The starting design is an antibody Fv that sits across helices and strands of a bacterial protein containing a valyl-tRNA synthetase tRNA-binding arm domain. Structures and binding outcomes here are all computed, and none comes from measurement.

Target: MKPEIKIANVDGKKALVVNGRSLLNKQQVTDQIAALNERMTKQLPAAKAKLNAKDLLAQAEANIDRQIAQAAEVKTELEAVVSQLD

Starting design: VH: EVQLVESGGGLVKPGGSLKLSCAASGFPFSSYDMSWVRQTPEKRLELVAHIDPNGILTYYPDTVKGRFTISRDNAKNTLYLQMSSLKSEDTAMYYCTRDDPLWLIFDYWGQGTTLTVSS VL: DIVMTQSHKFMSTSVGDRVSITCKASQDVDDYLAWYQQRPGQSPKLLIYSTDFIDTGVPDRFTGSGSGTDFTFTISSVQAEDLAVYYCQQSYTLPYTFGGGTKLEIK

Predicted complex (target, then binder):
Amino acid sequence: MKPEIKIANVDGKKALVVNGRSLLNKQQVTDQIAALNERMTKQLPAAKAKLNAKDLLAQAEANIDRQIAQAAEVKTELEAVVSQLD
Amino acid sequence: EVQLVESGGGLVKPGGSLKLSCAASGFPFSSYDMSWVRQTPEKRLELVAHIDPNGILTYYPDTVKGRFTISRDNAKNTLYLQMSSLKSEDTAMYYCTRDDPLWLIFDYWGQGTTLTVSS
Amino acid sequence: DIVMTQSHKFMSTSVGDRVSITCKASQDVDDYLAWYQQRPGQSPKLLIYSTDFIDTGVPDRFTGSGSGTDFTFTISSVQAEDLAVYYCQQSYTLPYTFGGGTKLEIK
């Protein structure tokens, strides 16, 4: 699942439309970038470290790694557009 | 720690009005979509209102459109649901949810507040 | 509106069993599907999003699979604390809609 993002003009200001259902200004996108970074660097690695090694399946680790990769891709897309917003 | 605390539920007569509140803490409230989701006595879950971080984009299903109004006060970290023209089928537990705009999920839920609409 | 159908309202199982709960969408919802757990007396809790992404802090015995219209939620080895109602939810289009729920009972 990959979020759809578009820049729109709202009341003379550029904002980001996310998935056609959410409207974010520059500060709000900056906050989403920070939340993704926290998820990538702290929350998901901590979850990976807590996996039960006795019964751990490669699928469970791969699932978390896919989540990290998706968060990184979305963070990069948001970072590429954040300077264009008001 | 993300916290969502609903209040304002109660007993009202059909045709009545009631306003729910949800106090949010532990996250940048003004940067998240929020929703009201209700659970009927039959345990069915229904989205009843959705609002974007700026209060510009709102959504209501047809069952409540024109009767319910979602709003937010970002300075007070508070979400509201104004309900009017209440019907017996509006009887439910009402949950405040934080919505993730990227993954389109209800990632945190409050404990709920109960609305009973009865004669 | 997209109708989400969970064909089994109740399922009975024992600790240690593998159990699968199904969810069918009336239209293609791609991978825009989440699973929630509601234990008795508690609020719903997100378990799985985007069909098969296990949320942080969720035990790895919970998995999701499927695509399009047919989705499955699986508990690989049921524990006593898994007594709950499980809901699927689509987010492909507004309004977001939920399945009717499947109550998992532990013998």

H: and L: mark the heavy and light chains, each numbered sequentially, and unprefixed residues belong to the target. CDR-H3 reaches Pro3, Leu36 and Val74, while CDR-H1 and CDR-H2 lie along Ser22 to Gln32. The light chain meets Met1, Arg21 and the helical surface around Arg39 and Gln67.

Trial 1 puts histidine in place of H:Ser31 and glutamine in place of L:Leu94. Predicted binding is worse than the start's. The serine hydrogen-bonds to Asp31 and the leucine rests against Arg21. The variant cannot be placed reliably, so its contacts are unknown.

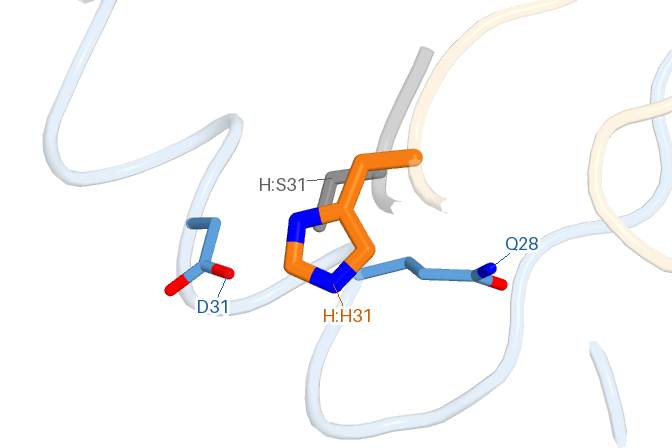
Histidine in place of H:Ser31 near Gln28 and Asp31, with the old side chain gray, the new orange and target residues blue. Dashes in these pictures mark polar contacts in a single prediction; the text goes by what most predictions agree on, which may be fewer bonds.

Trial 2 puts glutamate in place of H:Leu102 and threonine in place of L:Tyr32. The modelled interaction loses much of its strength, and its geometry is uncertain. The leucine sits among Pro3, Leu36 and Val74, where burying a charge is probably costly, but the tyrosine's contact with Met1 may matter too.

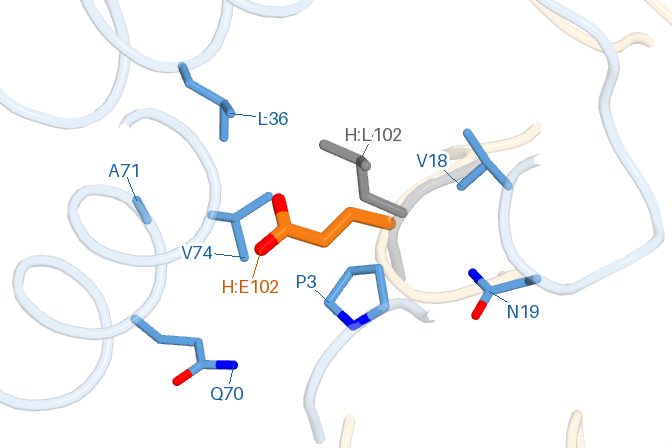
Glutamate in place of H:Leu102 near Pro3, Leu36 and Val74, overlaid on the earlier design's pose.

Trial 3 puts tryptophan in place of H:Pro101 and aspartate in place of L:Tyr49. The predicted interface is plausibly far less stable, with no dependable arrangement. The proline touches Gln32 and its backbone hydrogen-bonds to Asn19, while the tyrosine bonds to Arg39 and Gln67. Tryptophan may distort the loop, or aspartate may fall short of those partners.

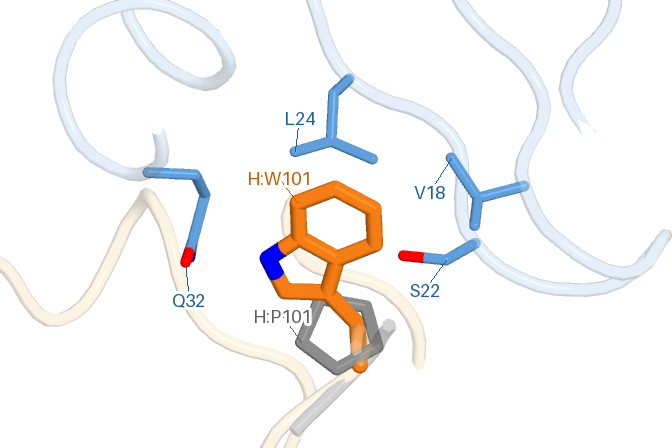
Tryptophan in place of H:Pro101, with Val18, Ser22, Leu24 and Gln32.

Trial 4 puts glycine in place of H:Tyr32 and alanine in place of H:Asn54. The variant is expected to be much less able to bind. The tyrosine grazes Gln32 and Ala35, and the asparagine hydrogen-bonds to Gln28 and the Leu23 backbone. Glycine might loosen CDR-H1, but the model is too uncertain to show what changes.

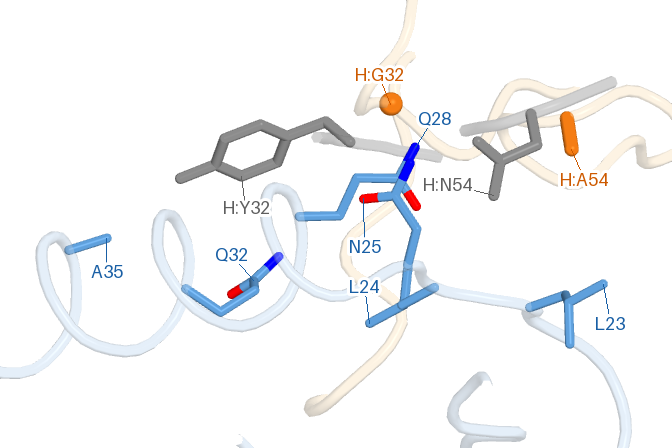
Glycine in place of H:Tyr32 and alanine in place of H:Asn54, near Leu23, Gln28, Gln32 and Ala35.

Trial 5 puts lysine in place of H:Ser31 and asparagine in place of H:Asp33. According to the model, this likely diminishes binding greatly. The original residues hydrogen-bond to Asp31 and Ser22, respectively. Lysine could in principle pair with Asp31, yet no clear binding mode emerges.

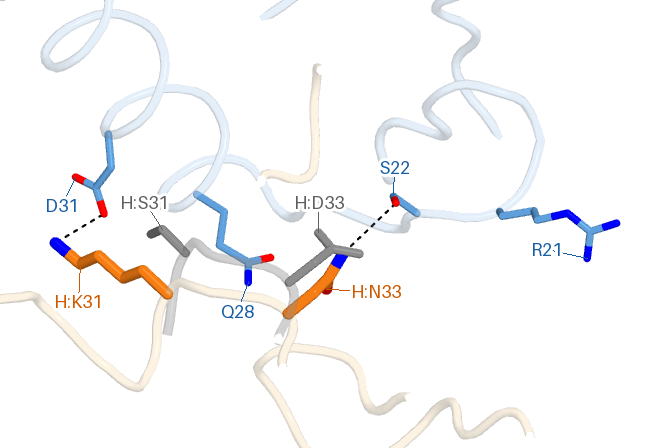
Lysine in place of H:Ser31 and asparagine in place of H:Asp33, with Arg21, Ser22, Gln28 and Asp31.

Trial 6 puts phenylalanine in place of H:Leu102. Computed binding is better than the start's. The ring keeps Pro3 and Val74, gives up Leu36 and reaches Val18, Gln32 and Leu78, with the backbone bond to Asn19 intact. H:Trp103 meanwhile trades Pro3 for Met1, Leu36 and Ala71. The larger side chain seems to fill this hydrophobic pocket more fully, and the variant becomes the current lead.

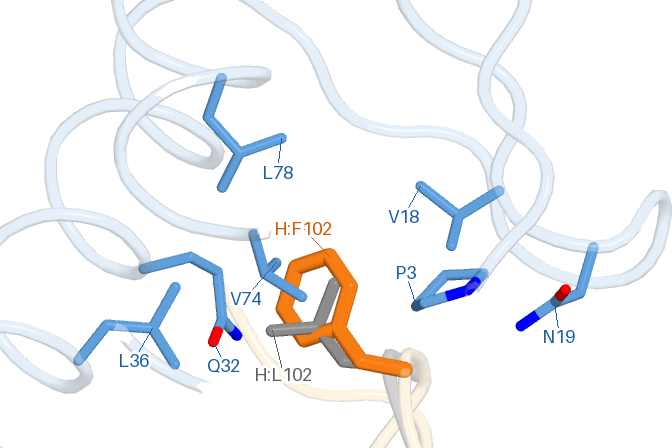
Phenylalanine in place of H:Leu102 among Pro3, Val18, Leu36, Val74 and Leu78.

Trial 7 puts tyrosine in place of L:Asp55 and alanine in place of L:Thr56. The predicted interaction gains strength over the current lead. The aspartate's salt bridge to Arg39 disappears, and tyrosine makes no lasting target contact. Alanine keeps Gln43 but loses the threonine's contacts with Leu44 and Ala47. These losses do not explain the gain. Both substitutions carry forward.

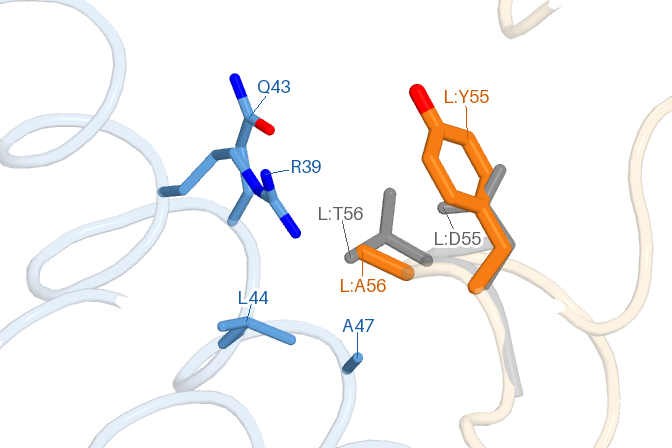
Tyrosine in place of L:Asp55 and alanine in place of L:Thr56, with Arg39, Gln43, Leu44 and Ala47.

Trial 8 puts tyrosine in place of H:Trp103 and tryptophan in place of L:Ala56. The modelled interface is plausibly much less stable. Tyrosine still touches Met1 and Gln70 but loses Leu36, Val74 and the hydrogen bond to Gln70. L:Trp56 adds a bond to Gln43, while L:Tyr49 loses its bond to Arg39. Reduced hydrophobic cover at H:103 is one possible cause, though the substitutions cannot be separated.

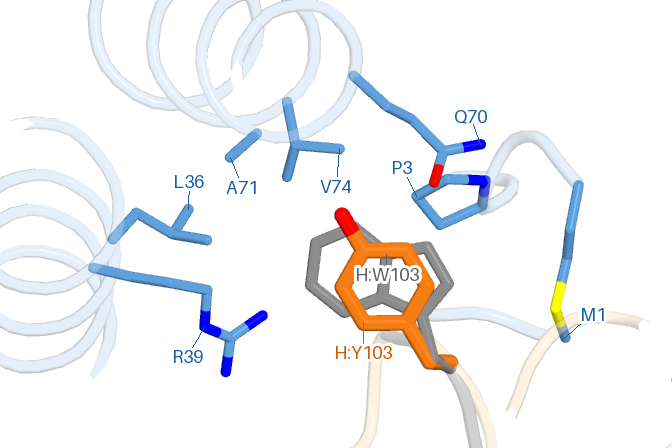
Tyrosine in place of H:Trp103 near Met1, Leu36, Gln70 and Val74.

Trial 9 puts glutamine in place of L:Leu94. The variant is expected to bind about as well as the current lead, which stays. Glutamine only brushes Arg21, and L:Tyr96 loses that arginine, but H:His50 and the H:Asp100 backbone now hydrogen-bond to it, perhaps compensating. This points to H:His31 as the likelier problem in trial 1.

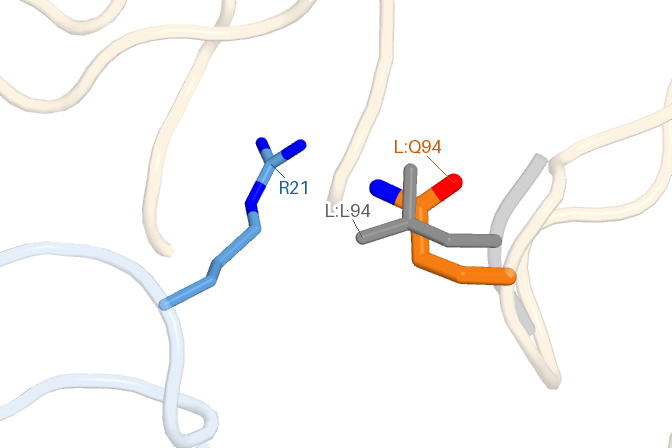
Glutamine in place of L:Leu94 beside Arg21.

Trial 10 puts histidine in place of H:Leu104. The model suggests this likely diminishes binding. Leucine lies against Met1 and Asn19, whereas histidine leaves Met1, touches Arg21 and hydrogen-bonds to Asn19. The backbones of H:Pro101 and H:Phe102 lose their bonds to Asn19, so the new polar contact appears to come at the expense of the loop's anchoring.

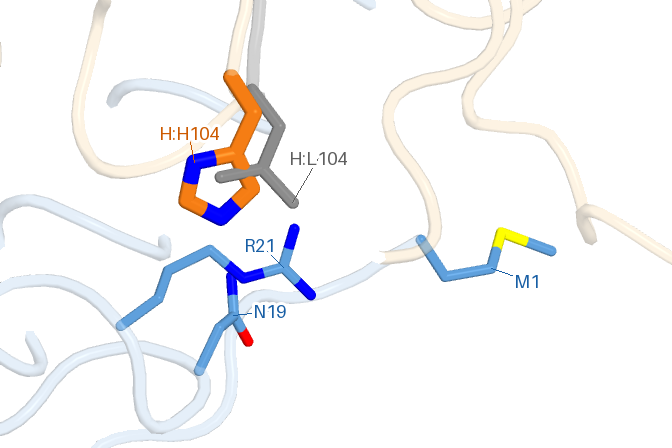
Histidine in place of H:Leu104, with Met1, Asn19 and Arg21.

Trial 11 puts lysine in place of H:Ser31 and glutamine in place of L:Tyr96. Predicted binding is far worse, and the complex is poorly defined. The serine's bond to Asp31 and the tyrosine's bond to Arg21 are both at stake. Every larger residue tried at H:31 accompanies a decline, suggesting limited room, though none is tested alone.

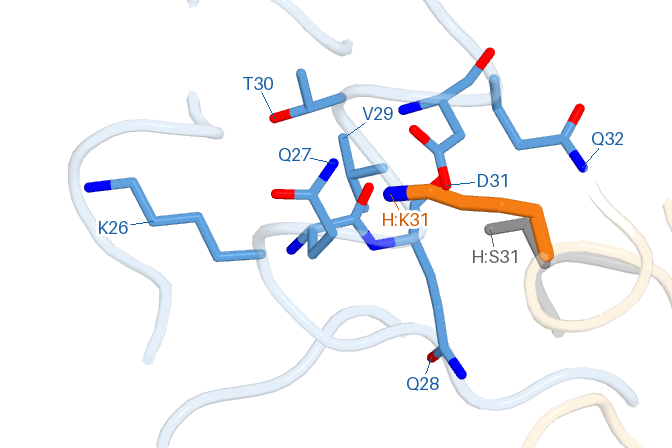
Lysine in place of H:Ser31 near Gln28, Asp31 and Gln32, overlaid on the earlier design's pose.

Trial 12 puts alanine in place of H:Phe102 and phenylalanine in place of L:Ala56. The computed interaction weakens sharply, with no trustworthy placement. Alanine would leave the pocket between Val18, Val74 and Leu78 largely empty, although added bulk beside Gln43 could also contribute.

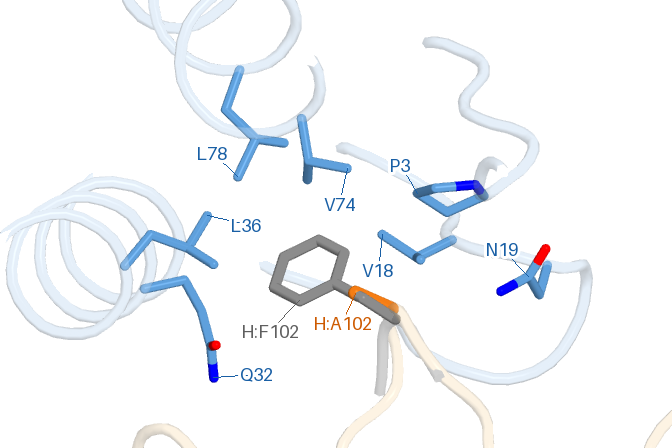
Alanine in place of H:Phe102 among Pro3, Val18, Val74 and Leu78.

Trial 13 puts valine in place of H:Asp33 and isoleucine in place of L:Phe53. The predicted interface is plausibly far less stable. Valine cannot make the aspartate's hydrogen bond to Ser22, and isoleucine keeps Arg66 and Gln67 but misses Gln70. Bonds from H:Asn54 to Leu23 and H:Trp103 to Gln70 also vanish, so the cost may be spread across both sites.

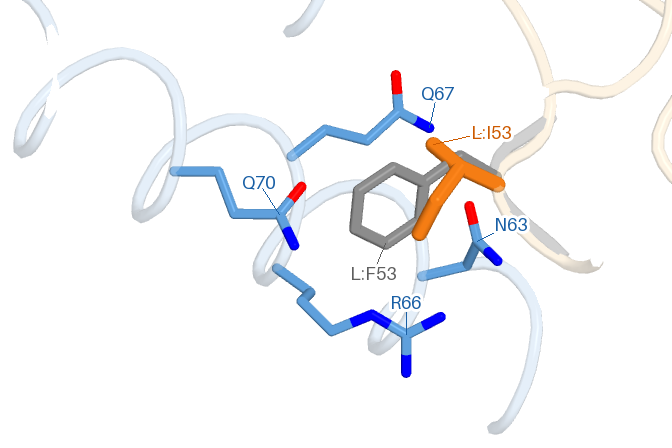
Isoleucine in place of L:Phe53, with Asn63, Arg66, Gln67 and Gln70.

Trial 14 puts valine in place of H:Asn54. The variant is predicted to be about as able to bind as the current lead, which stays. Valine exchanges hydrogen bonds to Leu23 and Gln28 for nonpolar contact with Leu23 and Leu24, and the H:Pro53 backbone picks up Gln28. The asparagine's bonds thus seem replaceable, so their loss alone may not explain trial 4.

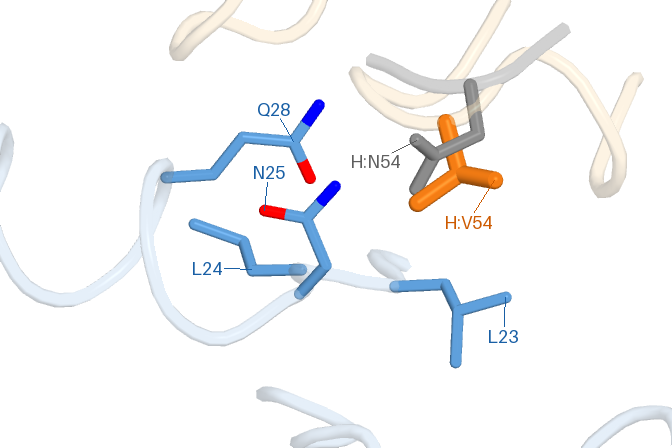
Valine in place of H:Asn54, with Leu23, Leu24, Asn25 and Gln28.

Trial 15 puts tryptophan in place of H:Tyr32 and methionine in place of H:Leu57. By the model's account, this likely enhances binding. Tryptophan lies against Gln32, as tyrosine does. Methionine extends the leucine's Arg21 contact to Ser22 and Leu23, and H:Asp52 gains a hydrogen bond to the Leu23 backbone. A flexible side chain may follow this strand better, but neither substitution is isolated. Both carry forward.

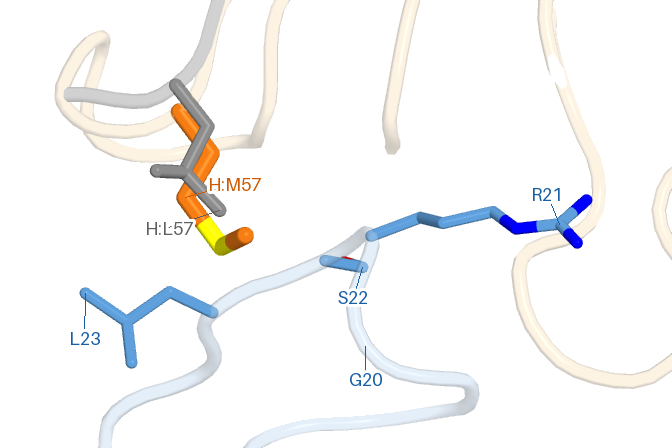
Methionine in place of H:Leu57, with Gly20, Arg21, Ser22 and Leu23.

This variant is the best overall, carrying H:Trp32, H:Met57, H:Phe102, L:Tyr55 and L:Ala56. Its interface is modelled with confidence, and its predicted binding is far better than the start's.

Final design: VH: EVQLVESGGGLVKPGGSLKLSCAASGFPFSSWDMSWVRQTPEKRLELVAHIDPNGIMTYYPDTVKGRFTISRDNAKNTLYLQMSSLKSEDTAMYYCTRDDPFWLIFDYWGQGTTLTVSS VL: DIVMTQSHKFMSTSVGDRVSITCKASQDVDDYLAWYQQRPGQSPKLLIYSTDFIYAGVPDRFTGSGSGTDFTFTISSVQAEDLAVYYCQQSYTLPYTFGGGTKLEIK

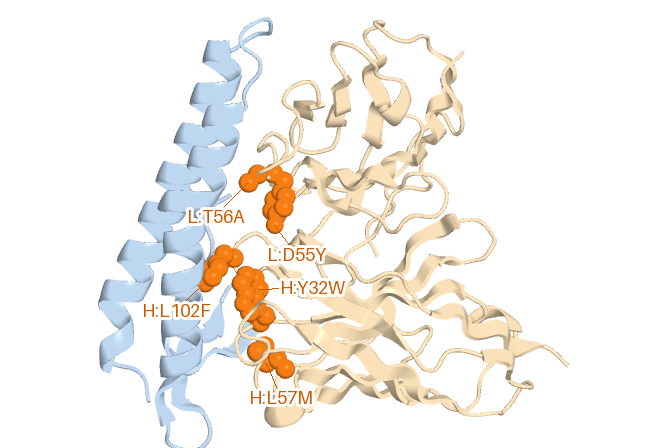
The final complex, with the target pale blue, the binder pale orange and side chains that differ from the start as orange spheres.

The predictions favor large hydrophobic side chains on CDR-H3: most clearly phenylalanine at H:102 in the Val18, Val74 and Leu78 pocket, supported by tryptophan at H:103 over Leu36 and Gln70. Leucine at H:104 is preferred to histidine, apparently because it preserves the loop's backbone bonds to Asn19.

Evidence from paired substitutions favors small hydrogen-bonding residues at H:31 and H:33 facing Asp31 and Ser22, an aromatic at H:32 and methionine at H:57. It also favors keeping the aromatics at L:49 and L:53 against the helices and at L:96 beside Arg21. H:54 accepts valine, L:94 accepts glutamine, and the L:55 salt bridge appears dispensable. The predictions caution against charge or a cavity at H:102, a smaller ring at H:103, and bulk at H:31, H:101 or L:56, though each of these is seen only alongside another substitution.